Binder design against a prolyl-tRNA synthetase associated domain-containing protein

The surface this binder covers is a patch of strands, loops and adjoining helices, where hydrophobic side chains and exposed backbone lie among lysines and arginines. It belongs to a prolyl-tRNA synthetase associated domain-containing protein from Bacillales. All structures and outcomes here are computed predictions, and none comes from an experiment.

Target sequence: MDKDKKVYYTLEQLDIDYTVQQHEAVFTSEDVKAITPAIKGMHCKNLFLRNKKGDVHYLAVLPDTKNLNLKELSKTIDSTNLSFASPGRLNKYLKVEPGSVSIFSLINDDDTNVKLIIDRDILECNVINFHPNINTATISLPIDGFYKYIKTLNNDITYIS

Starting design, a 68-residue minibinder: EEPVTLEEIDEIIEELAREILKDFKPDKIEKVIEELIKFHRFYFSQNPGLTKSDFIENARNNVEDYLQ

The two are predicted to dock like this:
């Protein structure tokens, strides 16, 4: 099943309302800025991280306007030094390319290997946006739909401020 | 301490990969370098402000993964 179609199928099976907008591939922060005016709502960074040993992985989701301080985060979640996880790890655990990482990548984490870290600031919206595991489209969904999706996850979830 | 620059990102990854993966075939080393440069430039653009020393630690961890 195509990477994005698995996301649409999941949302439809959960009876979650959403819309999809197609756009040119997003590879850089400049590319993200090019689509933001046309797609309203909360835009997020989705950062795939690992601890120092590399036996624990995290997906951190925060507003695209904030920067993640890895040292502060490691203290907050009581982890050893955190690093951005390599493309090989990203492919192994989430089966997506670096520019396509999103909250919906957790659909591919069958064994619940990835711990979800949510910055509470992303919840301050009526509509939230994520890639459907491809970087040429963006899903927009109501925040209530986001909560409904999150409730289906078996992954450990930690909220941070 | 000053944030790492784009030029430094490339240099650091190349140096680490050639040092750590020295026993790999040359074609493999070059592919790893290319992949990791694209990857780290992407995360740097999304999350700037890492110091050079912090970036080296981050990059070393990711290069060492290829020794698995």
């Amino acid at each position: 099943m195509d990477k994005d179609k698995k996301v649409y199928y999941t949302l439809e099976q959960l009876d979650i309302d959403y819309t999809v907008q197609q756009h040119e591939a997003v590879f850089t922060s400049e590319d993200v800025k090019a689509i933001t005016p046309a797609i309203k709502g909360m835009h997020c960074k989705n950062l795939f991280l690992r601890n120092k040993k590399g036996d624990v992985h995290y997906l951190a989701v925060l507003p695209d306007t904030k920067n993640l301080n890895l040292k502060e985060l490691s203290k907050t979640i009581d982890s050893t030094n955190l690093s951005f996880a390599s493309p090989g790890r990203l492919n192994k655990y989430l089966k997506v390319e670096p520019g396509s990482v999103s909250i919906f990548s957790l659909i591919n984490d069958d064994d619940t290997n990835v711990k979800l870290i949510i910055d509470r600031d992303i919840l301050e919206c009526n509509v939230i946006n994520f890639h459907p595991n491809i970087n040429t489209a963006t899903i927009s969904l109501p925040i209530d739909g986001f909560y409904k999706y999150i409730k289906t996850l078996n992954n450990d979830i930690t909220y941070i401020s | 301490e000053e944030p790492v620059t784009l030029e430094e990102i490339d240099e650091i990854i190349e140096e680490l990969a050639r040092e750590i993966l020295k026993d790999f075939k040359p074609d493999k080393i070059e592919k790893v370098i290319e992949e990791l440069i694209k990857f780290h430039r992407f995360y740097f653009s999304q999350n700037p402000g890492l110091t050079k020393s912090d970036f080296i630690e981050n990059a070393r961890n990711n290069v060492e993964d290829y020794l698995q």

The binder meets the target with helix 2, helix 3 and the loop between them. Each variant is built on and compared with the parent, the best design so far.

Variant 1. Changing leucine 50 to isoleucine and glutamate 57 to aspartate leaves the modelled interaction about the same. In the binder's loop, Leu50 only grazes target Phe84, while Glu57 on helix 3 forms a salt bridge with target Lys52 and a hydrogen bond with Asn81. Neither replacement holds a steady contact, so these interactions seem dispensable here. The parent stays.

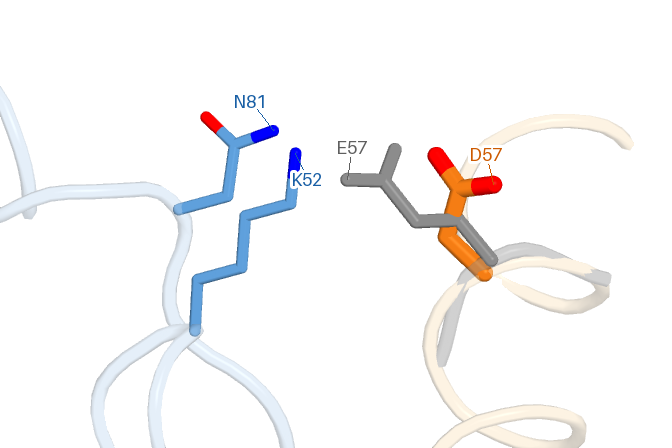
Glutamate 57 to aspartate near target Lys52 and Asn81, with the old side chain gray, the new one orange and target residues blue. The close-ups each come from a single predicted structure, whose polar contacts are dashed; some don't hold up in repeat predictions, and the text doesn't count them.

Variant 2. Phenylalanine 39 to leucine with proline 48 to serine is predicted to be harmless, though no improvement, and is not kept. On helix 2, leucine retains target Ser86, Pro87 and Pro98 but gives up Phe84 and Ala85. In the loop, serine only brushes target Asn67, where proline rests against it.

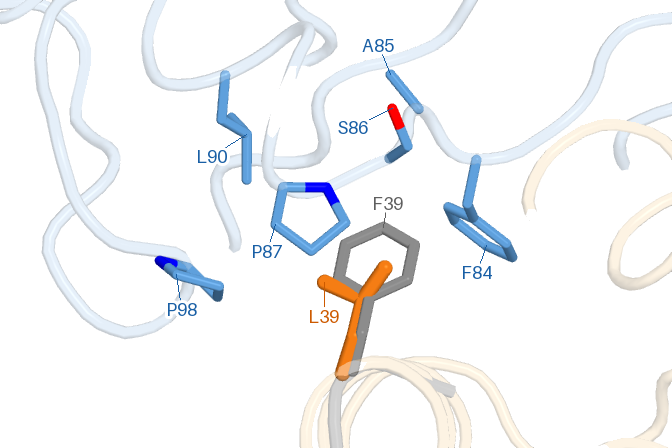
Phenylalanine 39 to leucine, with target Phe84, Ala85, Ser86, Pro87 and Pro98.

Variant 3. With aspartate 65 to glutamine, the modelled interaction gets weaker. The parent's Asp65, on helix 3, forms salt bridges with target Arg50 and Arg89. The variant cannot be placed reliably on the target, but losing the negative charge beside those arginines is a likely cause.

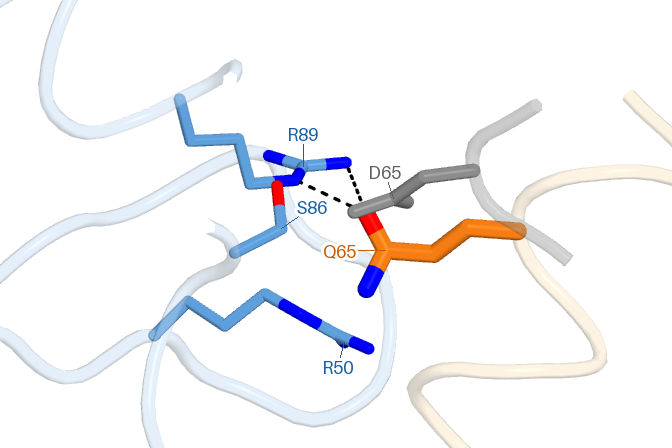
Aspartate 65 to glutamine beside target Arg50, Ser86 and Arg89.

Variant 4. Tyrosine 43 to leucine makes the modelled interaction much stronger and is carried forward. Tyrosine on helix 2 lies against target Leu47 and Phe84, whereas leucine keeps only Phe84. Elsewhere, binder Asn61 gains packing with target Arg50, and binder Phe39 leaves Phe84. These contacts do not explain so large a gain; perhaps the smaller side chain lets the helix sit more comfortably.

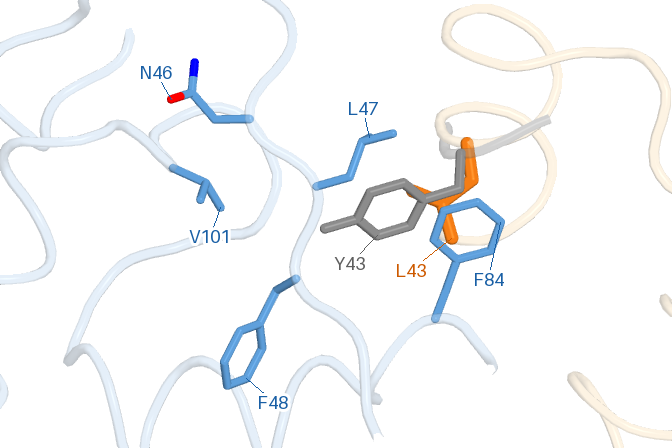
Tyrosine 43 to leucine, with target residues including Leu47 and Phe84.

Variant 5. Serine 45 to histidine plus asparagine 47 to isoleucine is predicted to be very harmful. Histidine on helix 2 meets target Thr28, where serine skims Ser29. In the loop, isoleucine keeps hydrophobic contact with target Leu47, Leu68 and Phe84, but loses Asn67 and the hydrogen bond to the Leu68 backbone. That bond is a plausible cause, although the substitutions are not tested separately.

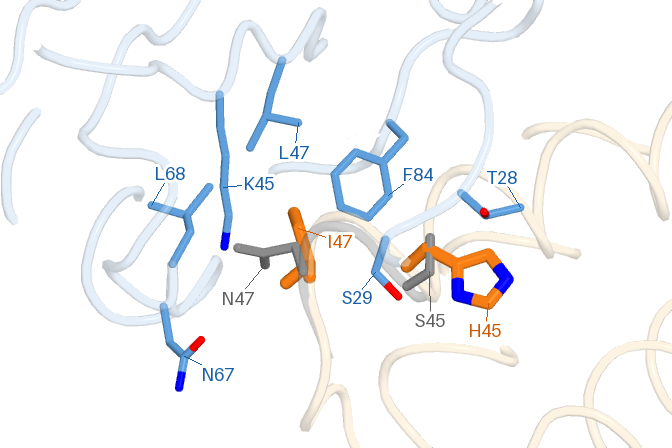
Serine 45 to histidine and asparagine 47 to isoleucine, near target Thr28, Ser29, Asn67 and Leu68.

Variant 6. Asparagine 61 to glutamate together with aspartate 65 to leucine leaves the modelled interaction far weaker. On the parent's helix 3, Asn61 hydrogen bonds to target Ser83, and Asp65 engages target Arg50, Arg89 and Ser86. No trustworthy bound arrangement emerges for the variant. A nearby acid apparently cannot stand in for Asp65, though either substitution could do damage.

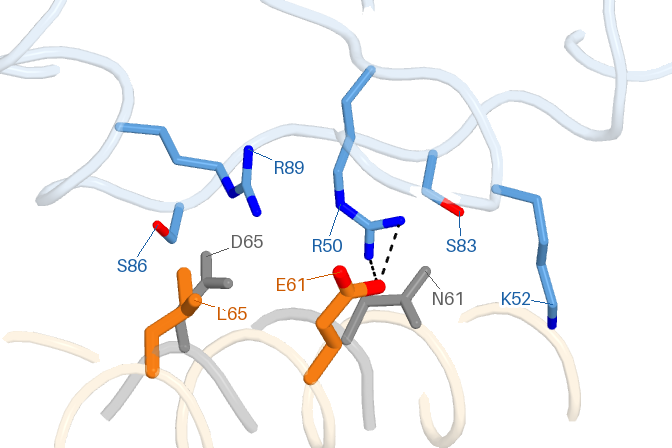
Asparagine 61 to glutamate and aspartate 65 to leucine, near target Arg50, Ser83 and Arg89.

Variant 7. Serine 45 to lysine makes little difference to the modelled interaction, so the parent stays. Serine has only a glancing contact with target Ser29, and lysine does no more with Thr28 and Ser29. The long, charged side chain seems to find room but no partner.

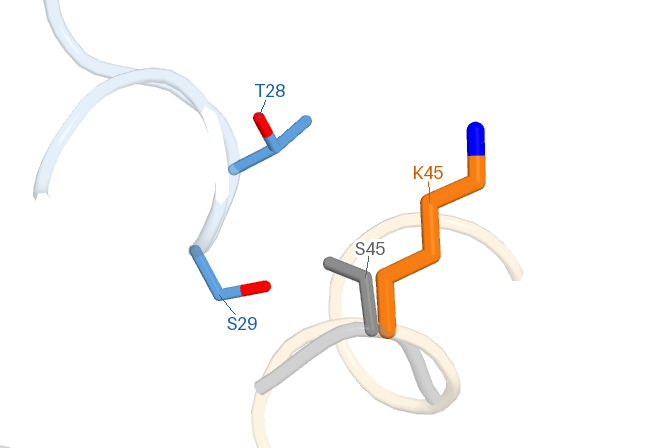
Serine 45 to lysine beside target Thr28 and Ser29.

Variant 8. After glutamate 1 to lysine and phenylalanine 39 to valine, the modelled interaction gets much weaker. Binder position 1 has no lasting target contact either way. Valine reaches only target Pro87, whereas the ring also covers Ala85, Ser86 and Pro98. A short, branched residue probably underfills this site, though an effect of the charge reversal cannot be excluded.

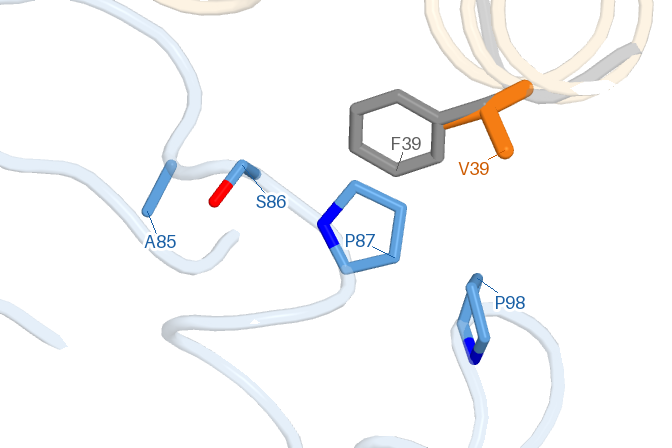
Phenylalanine 39 to valine, with target Ala85, Ser86, Pro87 and Pro98.

Variant 9. Asparagine 62 to glutamine is predicted to be harmful. This helix 3 residue still lies against target Ser86, but its hydrogen bond moves from the backbone of Ser86 to that of Phe84. The amide is unchanged, so the extra methylene probably places it less well.

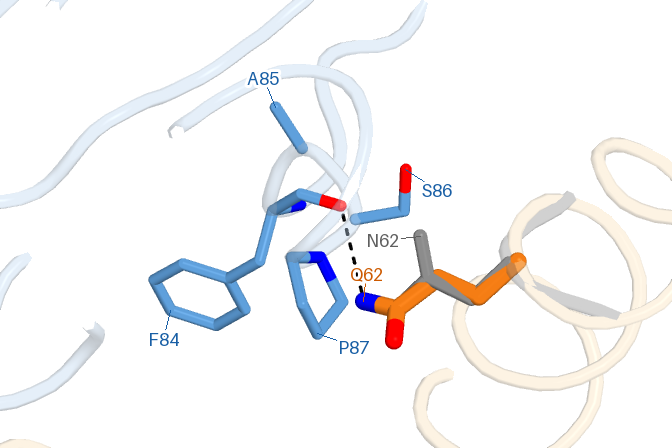
Asparagine 62 to glutamine along target Phe84 through Pro87.

Variant 10. Asparagine 47 to leucine with leucine 50 to methionine weakens the modelled interaction. Methionine makes fuller contact with target Phe84, and the new leucine keeps asparagine's neighbours, but it cannot hydrogen bond to the target's Leu68 backbone. As in variant 5, that loss is a reasonable suspect, with a second substitution clouding the comparison.

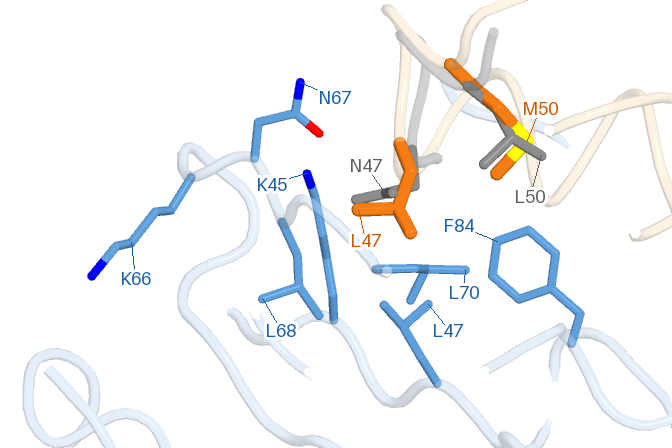
Asparagine 47 to leucine and leucine 50 to methionine, near target Asn67, Leu68, Leu70 and Phe84.

Variant 11. With phenylalanine 39 to tyrosine, the modelled interaction gets stronger, and this becomes the parent. The ring keeps target Ala85, Ser86, Pro87 and Pro98, while the residue now reaches Leu90 and hydrogen bonds to the Ala85 backbone. The hydroxyl appears to add a polar anchor without sacrificing aromatic contact with the prolines.

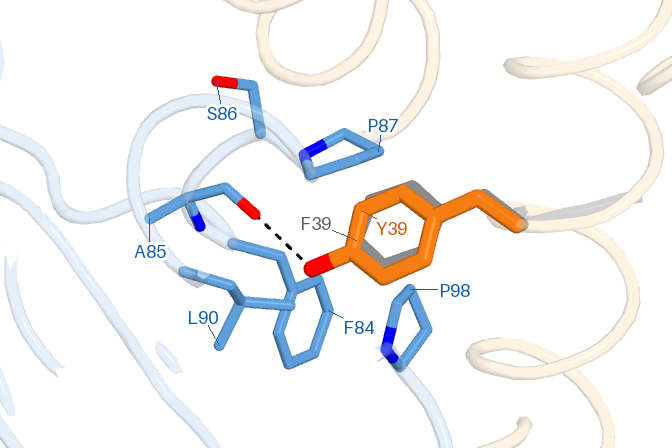
Phenylalanine 39 to tyrosine, with target Ala85, Pro87, Leu90 and Pro98.

Variant 12. Phenylalanine 42 to tryptophan is predicted to be harmless, with no real gain, and is dropped. On helix 2, the larger ring keeps target Gly99 but loses Phe27, while binder Asn58 picks up target Phe84. Extra bulk here seems to offer little.

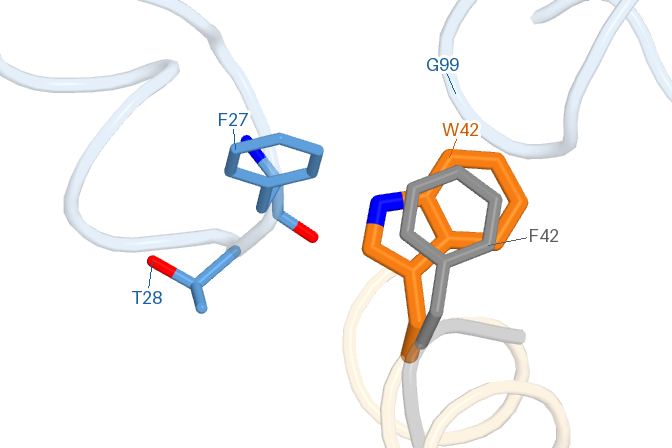
Phenylalanine 42 to tryptophan near target Phe27, Thr28 and Gly99.

Variant 13. Phenylalanine 42 to histidine with aspartate 54 to glutamate is predicted to be helpful, and both are carried forward. Histidine leaves target Gly99 but stays against Phe27 and hydrogen bonds to its backbone. New hydrogen bonds also link binder Ser45 to the target's Ser29 backbone and binder Asn47 to target Lys45. On helix 3, the salt bridge from position 54 to target Lys71 fades to a marginal contact. The contacts point toward histidine, but neither substitution is isolated.

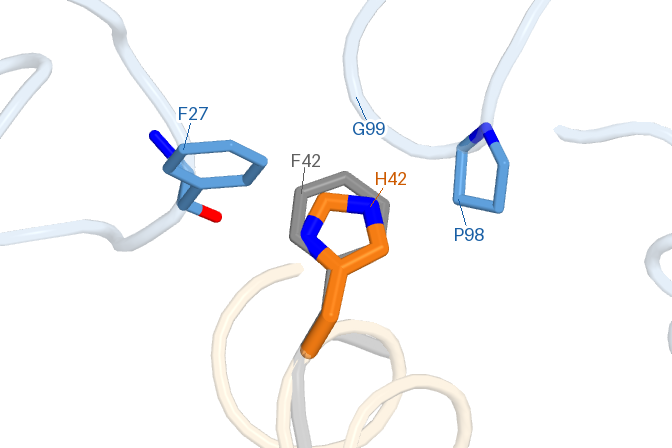
Phenylalanine 42 to histidine near target Phe27, Pro98 and Gly99.

Variant 14. Changing asparagine 58 to serine gives a weaker modelled interaction. Serine on helix 3 preserves the hydrogen bond to the target's Phe84 backbone but loses the packing with Ser83 and Phe84. Binder Asn47 also lets go of target Lys45 and Phe84. The backbone bond alone seems insufficient.

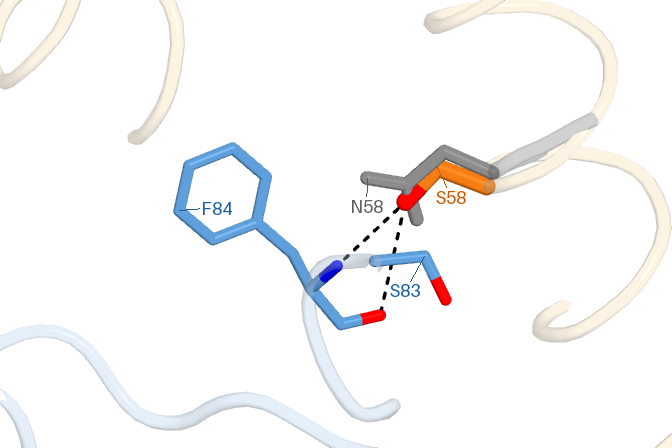
Asparagine 58 to serine beside target Ser83 and Phe84.

Variant 15. Asparagine 62 to glutamine, tried on the current parent, is again predicted to be harmful. Asparagine now bridges the backbones of target Phe84 and Ser86, while glutamine bonds only to Phe84. The same result in a different parent suggests that this site suits the shorter amide.

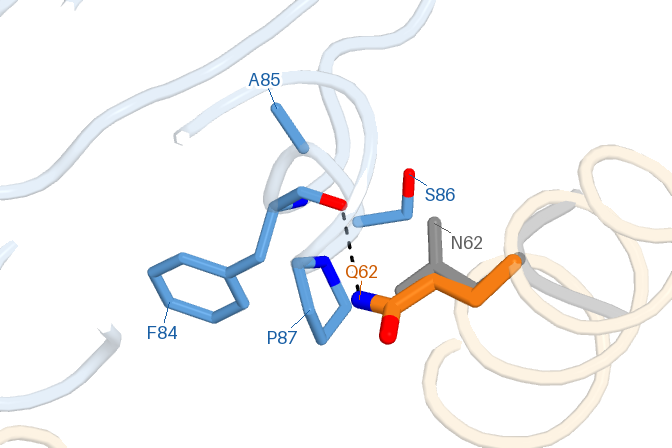
Asparagine 62 to glutamine, with target Phe84, Ala85, Ser86 and Pro87.

Variant 16. Proline 48 to valine makes the modelled interaction weaker. The contact shifts from target Asn67 to Phe84, and neighbouring binder Asn47 loses its hydrogen bonds to target Lys45 and the Leu68 backbone. Proline may help hold the loop in shape, although the tolerance of serine in variant 2 suggests that valine's branched shape is part of the problem.

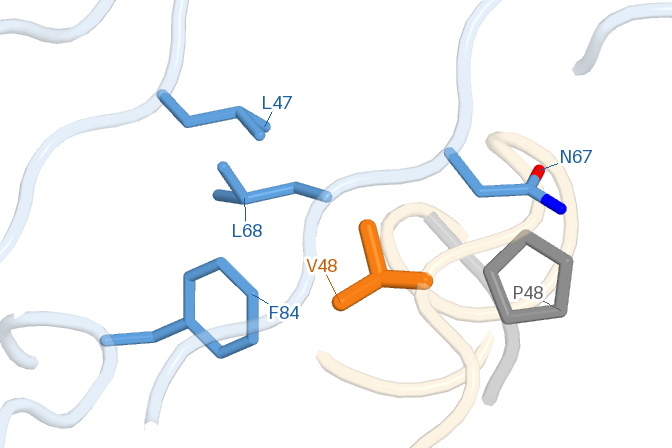
Proline 48 to valine near target Leu47, Asn67, Leu68 and Phe84.

Variant 17. Tyrosine 39 to histidine is predicted to be harmful. Histidine keeps the hydrogen bond to the target's Ala85 backbone and still meets Pro87 and Pro98, but no longer nestles against Ala85, Ser86 or Leu90. Tyrosine's advantage probably combines the bond with broad coverage.

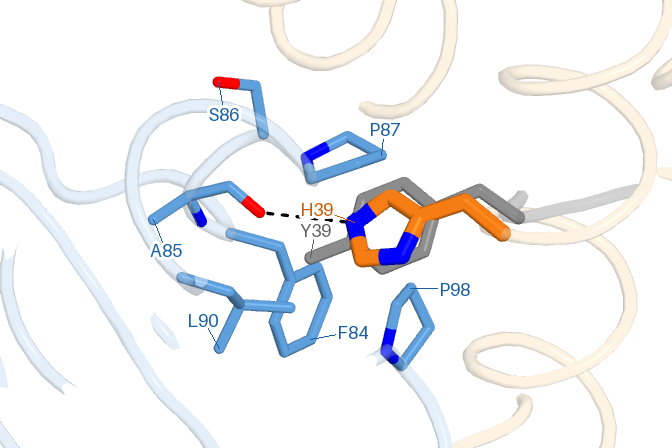
Tyrosine 39 to histidine, with target Ala85, Ser86, Pro87, Leu90 and Pro98.

Variant 18. With leucine 36 to phenylalanine and glutamate 57 to lysine, the modelled interaction gets weaker. Either residue at position 36 of helix 2 touches target Pro87, but the variant loses the contacts of binder Glu35 with Pro87 and binder Tyr39 with target Leu90. Lysine gives up target Lys52 and Asn81. Since variant 1 loses those without penalty, charge repulsion or crowding by the new ring is a likelier cause.

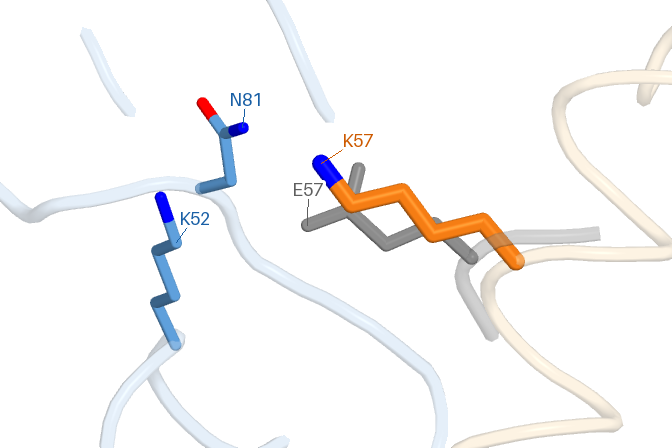
Glutamate 57 to lysine near target Lys52 and Asn81.

Variant 19. Leucine 50 to phenylalanine is predicted to be very harmful. Both side chains contact target Leu70 and Phe84, so their own partners do not explain the drop. Nearby, binder Gln46 loses target Leu47, and binder Asn47 loses target Lys45 and Phe84, suggesting that the bulky ring displaces the loop.

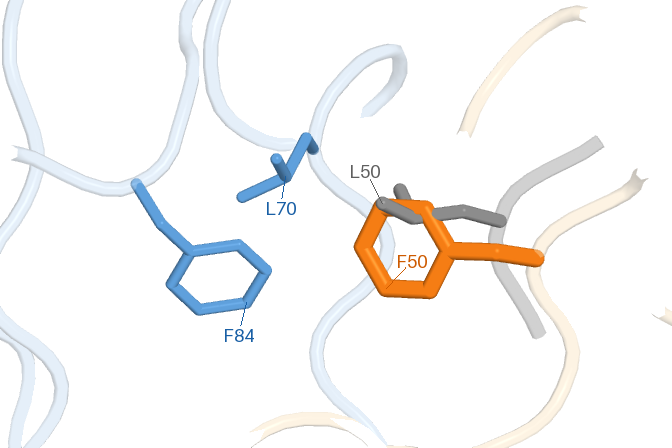
Leucine 50 to phenylalanine beside target Leu70 and Phe84.

The best design overall is variant 13, with a confidently predicted interface and a much stronger modelled interaction than the start. It carries tyrosine 43 to leucine, phenylalanine 39 to tyrosine, phenylalanine 42 to histidine and aspartate 54 to glutamate.

Final sequence: EEPVTLEEIDEIIEELAREILKDFKPDKIEKVIEELIKYHRHLFSQNPGLTKSEFIENARNNVEDYLQ

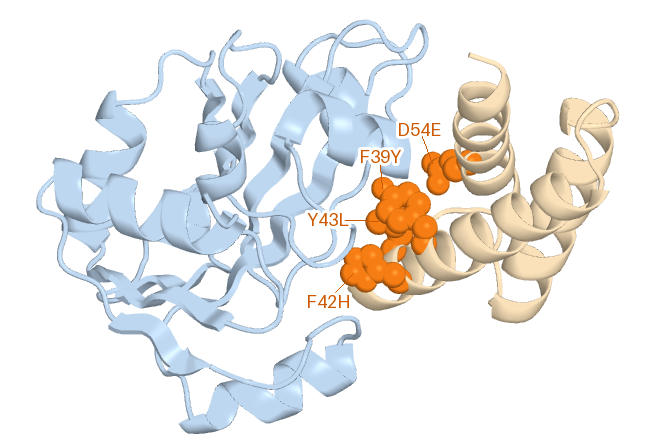
The final complex, with the target pale blue, the binder pale orange and side chains that differ from the start as orange spheres.

Against this target, the predictions favor carefully sized hydrophobic residues. Around target Phe84, that means leucine at binder position 43 and a leucine-sized residue at 50, avoiding the aromatics tried at each. Over target Pro87 and Pro98, binder position 39 does best with tyrosine, which offers both a broad ring and a bond to the backbone; the histidine and valine variants fare worse.

They also favor polar side chains that fit exposed target backbone: binder Asn47 at target Leu68, binder Asn58 and Asn62 along target Phe84 through Ser86, and, less certainly, binder His42 at target Phe27. Keep binder Asp65 by target Arg50 and Arg89, and avoid shortening Asn58, lengthening Asn62 or putting valine at 48. Hydrophobic residues at binder position 47 and lysine at 57 also look unfavorable, though that evidence comes only from paired substitutions.